# Antibody Fv variants against 6,7-dimethyl-8-ribityllumazine synthase

The target was bacterial 6,7-dimethyl-8-ribityllumazine synthase: MTKKRFAVVASRFNEEVTDRLLASCLKTLKAHGVAERSVKVVRVPGGFELPWTVAELARSKRYDAVVALGCVLRGSTPQNDHISRATVTHLQRISLDTRVPVVLGVITPNTWAQAVARTKGALDRGKEAAEAALAMAALKGAL

The starting antibody Fv, numbered sequentially along each chain, was: VH: QVQLVQSGAEVKKPGASVKVSCKAFGYTLTFSDIHWVRQAPGQGLEWVGWIIPENDDKNYAQKFQGRVTMTRDTSISTAYMELSRLRSDDTAVYYCARNSDGSFGADIWGQGTMVTVSS VL: DIQMTQSPSSVSASVGDRVTIACRASESVYKLLNWYQQRPGKAPQLLIYAADKLQSGVPSRFSGSGSGTDFTLTINSLQPEDFATYYCQQDVTNPETFGGGTKLEIK

Here is the predicted structure of the unmutated complex.
């Protein structure tokens, strides 16, 4: 059905990158016929805040999929590496526990050039996250 | 010490092609996108396109589709822009610029290459 | 395409004045808005990126503000070297578009 609803949670950490991921994600949803009013956008301070916010949105049962967008430069500190792993693990668990698809759009590039490359062109992770959200929302409705 | 150095001015006839080079010094070419921007005499800045040297991905403004080709040779730290089927309204200064060092703004610009198209 | 509209197209001001330049995007560019200064005969130079972040080496009399569609460049206490043309640019979607420019003339 064309009445799918989505939530997109975007971290402000490395905001120049995550704003691009968000813009591309929203543009892709719109290009596939998702009305702007059918997409809830939430901003959070960083990757550590993504799981809680995604969980609240998923538990509400108001959304057919929830997209998490973030950027953490790999190896920048041991703490950042730990946060990245915890974020991915908890986001997957939230999806399984709530039975609401959660799409991982948290990128972990090794360099800023790699981060930029993942915001546009053939490697646009924001576009890929939106496409995955559309696919998973459709799959959920068919199961 | 970080700089972009462009090839020299060119005078071309309508219908010809021009290839402008942009050599990077003081940083690794694959660590940034390269943008090409032109400016006709007395006019504003016009975005031509970008190339991502890391993976050779590119995007051109619609106005230039089919006439512009952006390439790079990472072994000599050089990006290129080739514009074909030149016309008099392609007369402009052509700049290359990068958006590296944690910024998405173009923080380093080449000196510009004047391309004059006249019969 | 996202259209970028600058106003005014030109402004005359005296040394010491405060000048503001507006830039409006036809749709949201979030905070992904850059400002450039171009002195006559020179390549553009980055002043502000991400709407309000000052590029290294740029004097503190320059500041940027805004988000979404409406942005402002402010020059406090105008100096003789600030005579130039100023451009805004969005870099959130292709094509990455520039405003038409604002020419600042010193009286």
């Amino acid at each position: 059905m064309t009445k799918k609803r989505f939530a997109v949670v975007a971290s402000r950490f490395n905001e120049e990158v995550t704003d691009r991921l968000l813009a591309s994600c929203l543009k892709t949803l719109k290009a596939h016929g998702v009305a702007e009013r059918s997409v809830k956008v939430v901003r959070v301070p960083g990757g550590f805040e993504l799981p809680w916010t995604v969980a609240e949105l998923a538990r509400s049962k108001r959304y057919d999929a929830v997209v998490a967008l973030g950027c953490v430069l790999r190896g920048s500190t041991p703490q950042n590496d730990h946060i990245s792993r915890a974020t991915v693990t908890h986001l997957q668990r939230i999806s399984l526990d709530t039975r609401v698809p959660v799409v991982l759009g948290v990128i972990t590039p090794n360099t800023w050039a790699q981060a930029v490359a993942r915001t546009k062109g053939a490697l646009d992770r924001g576009k890929e996250a939106a496409e995955a959200a559309l696919a998973m929302a459709a799959l959920k409705g068919a199961l | 010490q970080v700089q972009l150095v462009q090839s020299g001015a060119e005078v071309k006839k309508p219908g010809a092609s021009v290839k402008v080079s942009c050599k990077a010094f003081g940083y690794t070419l694959t660590f940034s996108d390269i943008h090409w921007v032109r400016q006709a005499p007395g006019q504003g800045l016009e975005w031509v396109g970008w190339i991502i040297p890391e993976n050779d991905d590119k995007n051109y403004a619609q106005k230039f589709q089919g006439r512009v080709t952006m390439t790079r040779d990472t072994s000599i730290s050089t990006a290129y822009m080739e514009l074909s089927r030149l016309r008099s309204d392609d007369t402009a200064v052509y700049y290359c610029a990068r958006n590296s060092d944690g910024s998405f703004g173009a923080d380093i610009w080449g000196q510009g290459t004047m391309v004059t198209v006249s019969s | 395409d996202i259209q970028m509209t600058q106003s005014p197209s030109s402004v005359s001001a005296s040394v010491g004045d405060r000048v503001t330049i507006a830039c409006r995007a036809s749709e949201s560019v979030y905070k992904l808005l850059n400002w450039y200064q171009q002195r006559p005969g020179k390549a553009p130079q980055l002043l502000i990126y991400a709407a309000d972040k000052l590029q290294s080496g740029v004097p503190s009399r320059f500041s940027g503000s805004g988000s979404g569609t409406d942005f402002t460049l402010t020059i406090n206490s105008l100096q003789p070297e600030d005579f130039a043309t100023y451009y805004c640019q969005q870099d959130v979607t292709n094509p990455e578009t520039f405003g038409g420019g604002t020419k600042l003339e010193i009286k």

Nothing here rests on measurement; every structure and every effect on binding was predicted.

1. The first mutant was heavy-chain Phe104Arg/light-chain Leu32Val. Phe104, in CDR-H3, lay against target Glu16, Val17, Arg20 and Val116, and Leu32, in CDR-L1, against target Asp19 and Arg20. Introduced together, the changes gave a predicted affinity that was severely compromised. The mutant could not be placed reliably on the target, so it offered no new contacts to examine. A positive charge probably suited neither the two target valines nor Arg20, although the shorter light-chain side chain may have contributed too. The starting design remained the parent.

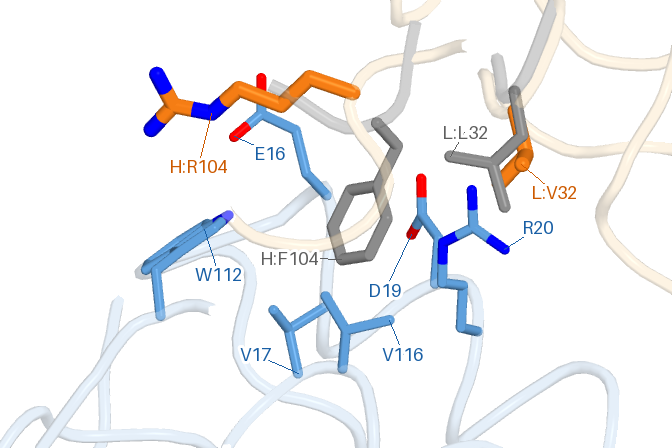
Heavy-chain Phe104Arg/light-chain Leu32Val is shown with old side chains in gray, new ones in orange, and target Glu16, Val17, Asp19, Arg20, Trp112 and Val116 in blue. In every panel, a dashed line is a polar contact in that particular model; the description keeps to bonds found in a majority of the models.

2. Heavy-chain Phe104Gln changed only the ring that rested on target Glu16, Val17, Arg20 and Val116. Grafting it onto the parent loosened the predicted grip on the target, and it was dropped. No dependable model of the complex emerged. Glutamine is polar and flexible, so it probably could not replace a flat, hydrophobic surface against the valines and the aliphatic stems of the charged residues.

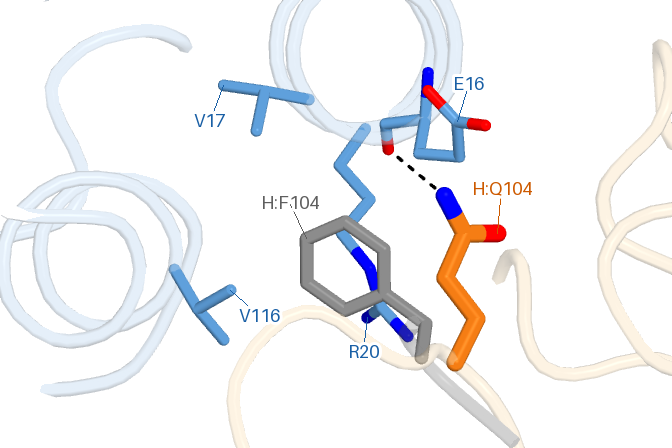
Heavy-chain Phe104Gln is shown with target Glu16, Val17, Arg20 and Val116.

3. Heavy-chain Asn55Ser shortened a CDR-H2 residue that only brushed target Ala117 and Leu123. In the prediction it seemed to hurt binding badly, and the parent stayed as it was. The mutant's position on the target was uncertain, and such faint original contacts did not explain so large a loss. Asparagine often stabilizes turns, so it may have helped to shape the loop.

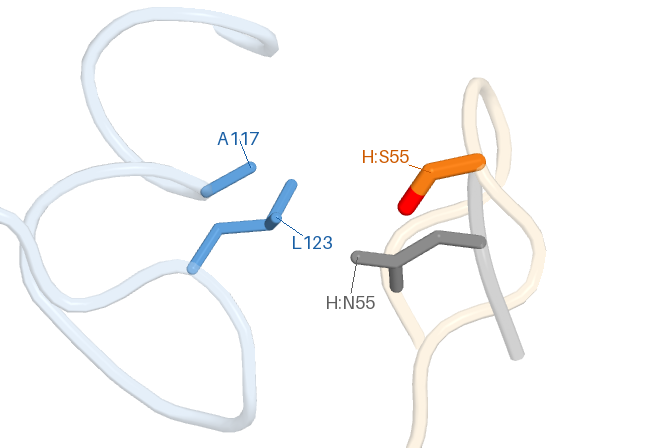
Heavy-chain Asn55Ser is shown with target Ala117 and Leu123.

4. The binder was next altered by heavy-chain Glu54Thr/Phe104Trp. Glu54, in CDR-H2, grazed target Ala113, Gln114 and Ala117, while Phe104 occupied its site around target Val17 and Val116. The modelled grip was thereby loosened, and neither change was kept. No trustworthy bound arrangement was obtained. Tryptophan preserved aromatic character but may have been too large for the site, though its effect could not be separated from that of the threonine.

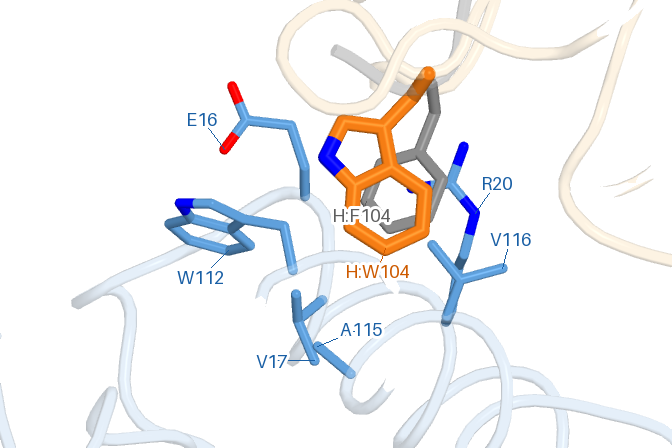
Heavy-chain Phe104Trp is shown with target Glu16, Val17, Arg20, Trp112, Ala115 and Val116.

5. Heavy-chain Gly102His added a side chain where CDR-H3 made only glancing contact with target Trp112. With this change, the predicted association seemed to improve, and the mutant became the parent. His102 lightly touched target Glu16 as well as Trp112, and elsewhere light-chain Tyr30 gained contact with target Leu26. A ring that is both aromatic and polar plausibly suited a spot beside a tryptophan and a glutamate. Its contacts were slight, however, so a small adjustment of the whole interface may also have mattered.

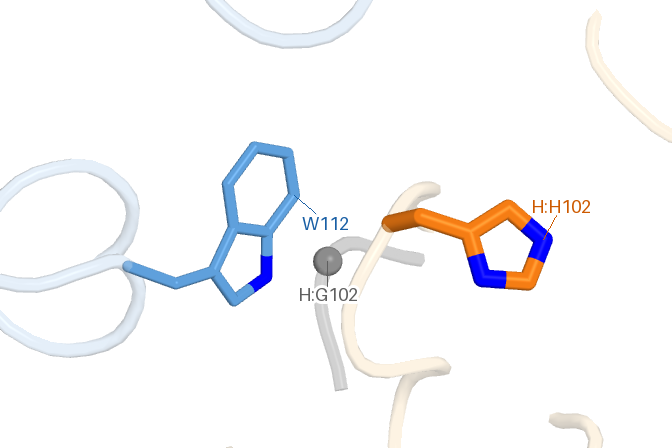
Heavy-chain Gly102His is shown with target Trp112.

6. Heavy-chain His102Leu replaced the new histidine at the edge of target Glu16 and Trp112. The change appeared to leave computed affinity far lower, so histidine was retained. The complex could not be modelled with confidence. Since glycine and histidine had both served better, simply filling space was unlikely to be what this position needed. A branched, purely hydrophobic side chain may have fitted poorly beside the target's carboxylate.

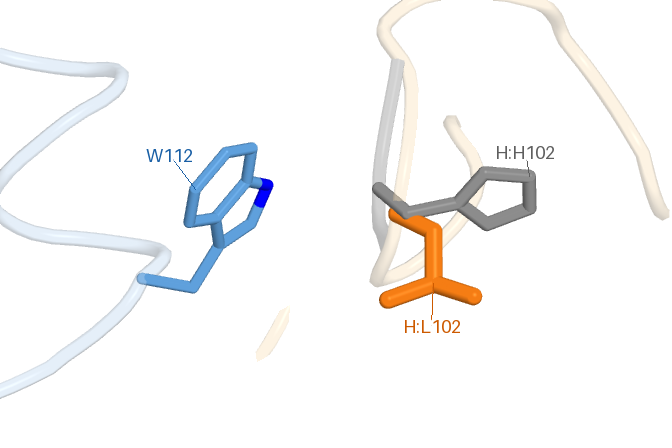
Heavy-chain His102Leu is shown with target Trp112.

7. Heavy-chain Phe104Trp/light-chain Tyr30Ala changed two aromatic residues. In this parent, Phe104 contacted target Glu16, Val17, Arg20, Trp112, Val116 and Thr119, while Tyr30, in CDR-L1, covered target Ala23 and Leu26. Once introduced, the pair gave a greatly compromised predicted affinity and was discarded. The mutant had no reliable placement. Crowding at heavy-chain 104 and loss of the light-chain ring were both plausible causes; both mutants bearing this tryptophan had fared poorly, but neither tested it alone.

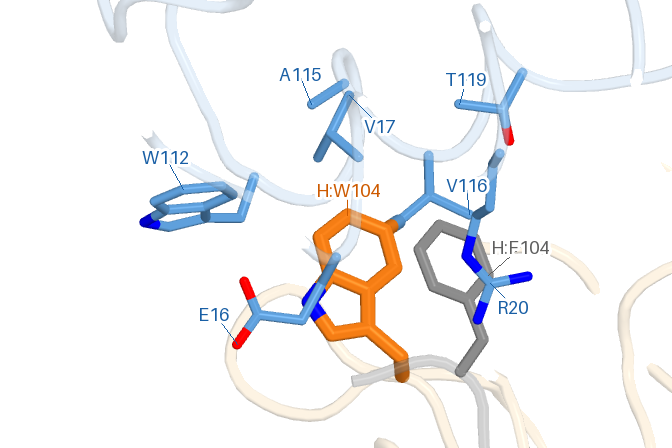
Heavy-chain Phe104Trp is shown with target Glu16, Val17, Arg20, Trp112, Ala115, Val116 and Thr119.

8. Heavy-chain Asp57Ile replaced a CDR-H2 side chain that hydrogen-bonded to the backbone of target Ala122. Grafted onto the parent, it greatly loosened the modelled grip, and aspartate stayed. The new contacts could not be established. Isoleucine has no side-chain hydrogen-bond acceptor, so the change probably removed an anchor on this target loop.

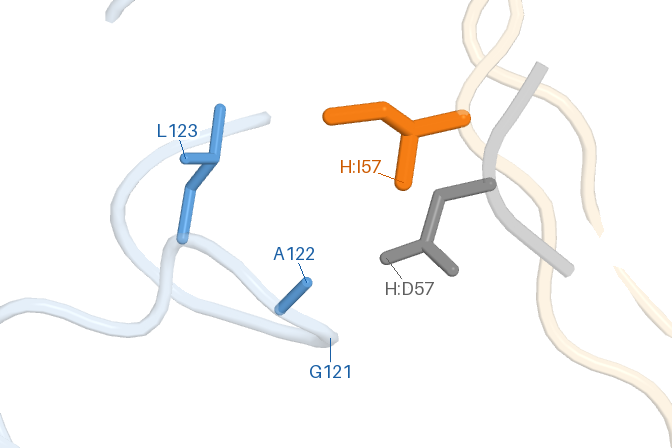
Heavy-chain Asp57Ile is shown with target Gly121, Ala122 and Leu123.

9. Heavy-chain Ser103Leu enlarged a CDR-H3 residue that sat against target Glu16. It seemed to hurt predicted binding severely and was not carried forward. No convincing bound structure was found. Leucine may have been too bulky and nonpolar beside the glutamate, or may have displaced the neighboring heavy-chain Phe104.

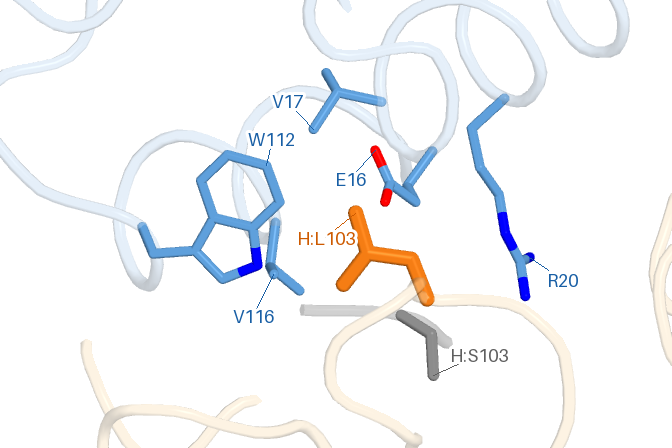
Heavy-chain Ser103Leu is shown with target Glu16, Val17, Arg20, Trp112 and Val116.

10. The binder was then altered by light-chain Asn94Asp, at a CDR-L3 position with no consistent target contact. Its predicted grip was thereby greatly tightened, and this mutant became the parent. Asp94 just reached target Arg20 and Lys27. Elsewhere, heavy-chain Asp57 settled against target Gly121, the backbone of heavy-chain Ser103 hydrogen-bonded to target Trp112, and light-chain Tyr30 exchanged target Leu26 for Asp19. Heavy-chain Phe104 lost contact with target Thr119, as did light-chain Tyr49 with target Glu16. The likely benefit was electrostatic: aspartate added a negative charge near two basic residues with almost no change in size, and such attraction does not require close packing.

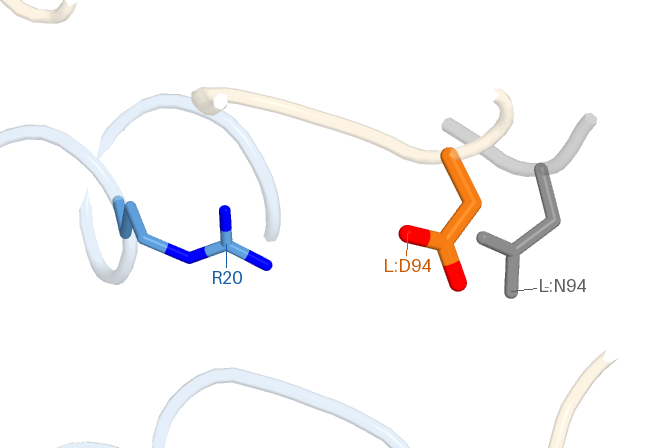
Light-chain Asn94Asp is shown with target Arg20.

11. Heavy-chain Ser100Asn changed a CDR-H3 residue that skimmed target Trp112. It appeared to leave computed affinity lower, and serine was kept. Asparagine made the same marginal contact, so the contacts did not account for the loss. The larger amide may have been less comfortable within the loop itself.

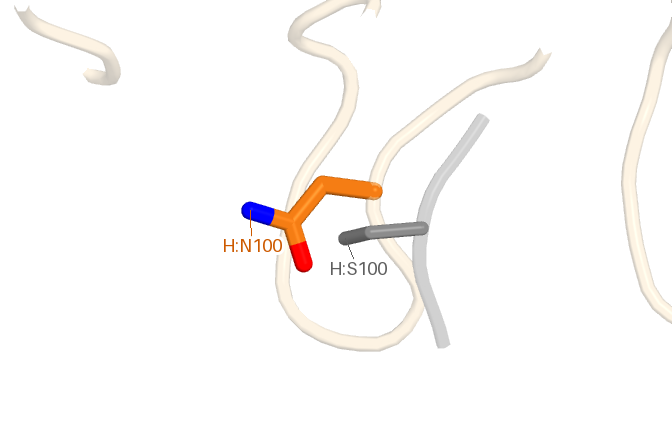
Heavy-chain Ser100Asn is shown with no target residue near enough to be drawn.

12. Light-chain Leu32Phe replaced a leucine nestled against target Glu16, Asp19 and Arg20. Introduced into the parent, it gave a predicted affinity that was badly compromised, and leucine was retained. Phe32 still met Asp19 and Arg20 but traded Glu16 for target Ala23. Heavy-chain Phe31 gained contact with target Thr111, and light-chain Asp91 formed a salt bridge with target Arg20. However, heavy-chain Asp57 lost its packing with target Gly121, heavy-chain Phe104 with target Val17, and light-chain Tyr30 with target Asp19. The larger ring probably shifted the binder on the target helix, at a cost the new contacts did not repay.

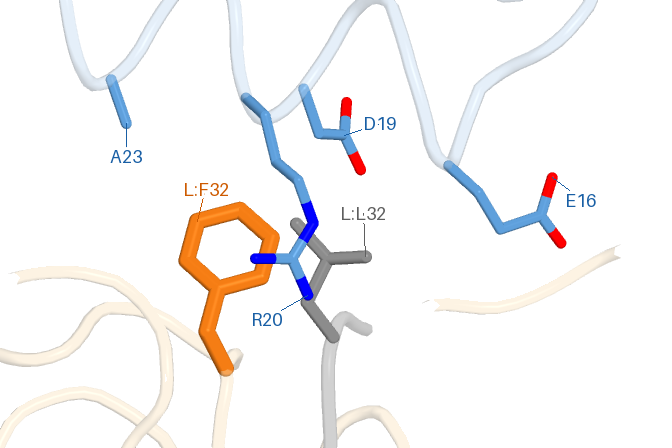
Light-chain Leu32Phe is shown with target Glu16, Asp19, Arg20 and Ala23.

13. Heavy-chain Phe31Asp/light-chain Asp91Ser changed CDR-H1 and CDR-L3 together. Phe31 only grazed target Ala113, and Asp91 hydrogen-bonded to target Arg20 through its own backbone. With these changes, the modelled association seemed to improve, and both passed into the parent. Asp31 still grazed Ala113 and Ser91 kept the backbone bond, so the contacts did not explain the gain. Removing a little-used hydrophobic ring or thinning the acidic cluster in CDR-L3 might have helped, but neither change could be credited alone.

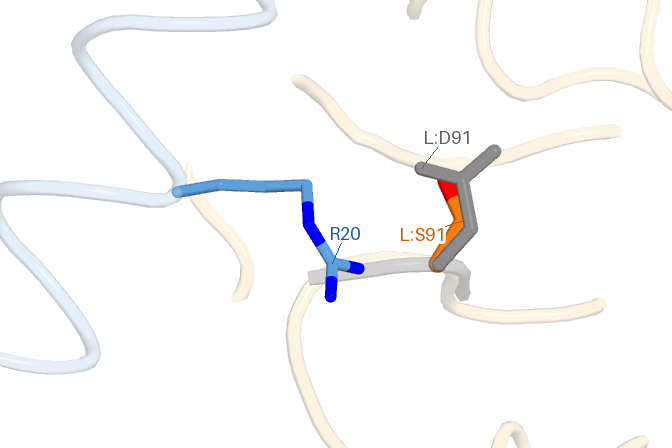
Light-chain Asp91Ser is shown with target Arg20.

14. Heavy-chain Thr30Phe/Glu54Gln changed two rim residues that lightly touched target Ala113 and Gln114, respectively. Grafting the pair onto the parent left its predicted grip about the same, and the parent was kept. Neither new side chain held a steady contact with the target, which suggested that these positions contributed little, although opposing effects could have cancelled.

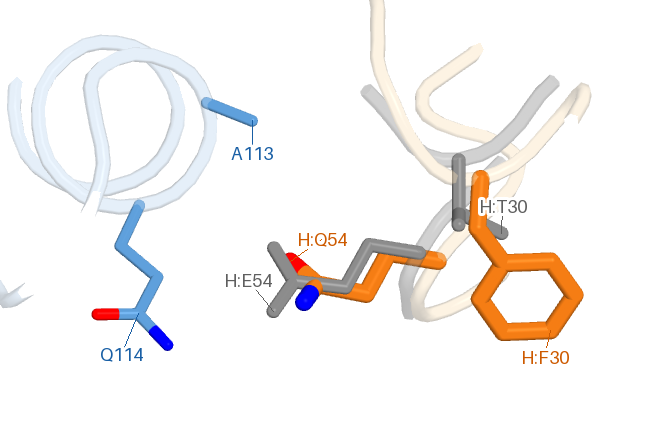
Heavy-chain Thr30Phe/Glu54Gln is shown with target Ala113 and Gln114.

The best design overall was mutant 13, which carried heavy-chain Phe31Asp/Gly102His and light-chain Asp91Ser/Asn94Asp. It was predicted to bind far better than the starting design, and its interface was modelled with confidence.

Its sequence was: VH: QVQLVQSGAEVKKPGASVKVSCKAFGYTLTDSDIHWVRQAPGQGLEWVGWIIPENDDKNYAQKFQGRVTMTRDTSISTAYMELSRLRSDDTAVYYCARNSDHSFGADIWGQGTMVTVSS VL: DIQMTQSPSSVSASVGDRVTIACRASESVYKLLNWYQQRPGKAPQLLIYAADKLQSGVPSRFSGSGSGTDFTLTINSLQPEDFATYYCQQSVTDPETFGGGTKLEIK

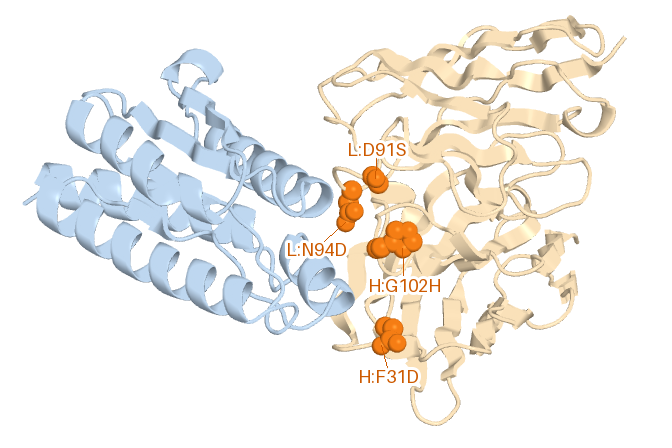
The whole final complex is shown with the target in pale blue, the binder in pale orange, and side chains that differ from the start as orange spheres.

The predictions favored a closely fitted hydrophobic center. Heavy-chain Phe104 lay against target Glu16, Val17, Arg20, Trp112 and Val116, and its backbone hydrogen-bonded to Glu16; every mutant that replaced it fared worse. Along the target helix, light-chain Leu32 covered Glu16, Asp19 and Arg20, light-chain Tyr30 covered Asp19, Leu22 and Ala23, and light-chain Ala50 met Glu16. Elsewhere in CDR-H3, the preferred residues were small serines at 100 and 103 and a polar histidine ring at 102.

Around that center, the predictions favored acidic and hydrogen-bonding partners. On the target loop, Lys120 formed a salt bridge with heavy-chain Asp33 and rested against heavy-chain Trp50 and Ile52, none of which was varied, while heavy-chain Asp57 held the backbone of target Ala122. Light-chain Asp94, near target Arg20 and Lys27, gave the largest predicted gain. In the final model, target Arg20 also engaged light-chain Glu96 and the backbone of light-chain Ser91, and target Lys27 hydrogen-bonded to light-chain Thr93.

The predictions disfavored polar replacements at heavy-chain 104, and possibly tryptophan there. They also went against branched hydrophobic side chains at heavy-chain 57, 102 and 103, phenylalanine at light-chain 32, and even the modest heavy-chain changes Asn55Ser and Ser100Asn. Overall, they favored preserving the central packing and adding complementary polar or charged groups at its edge.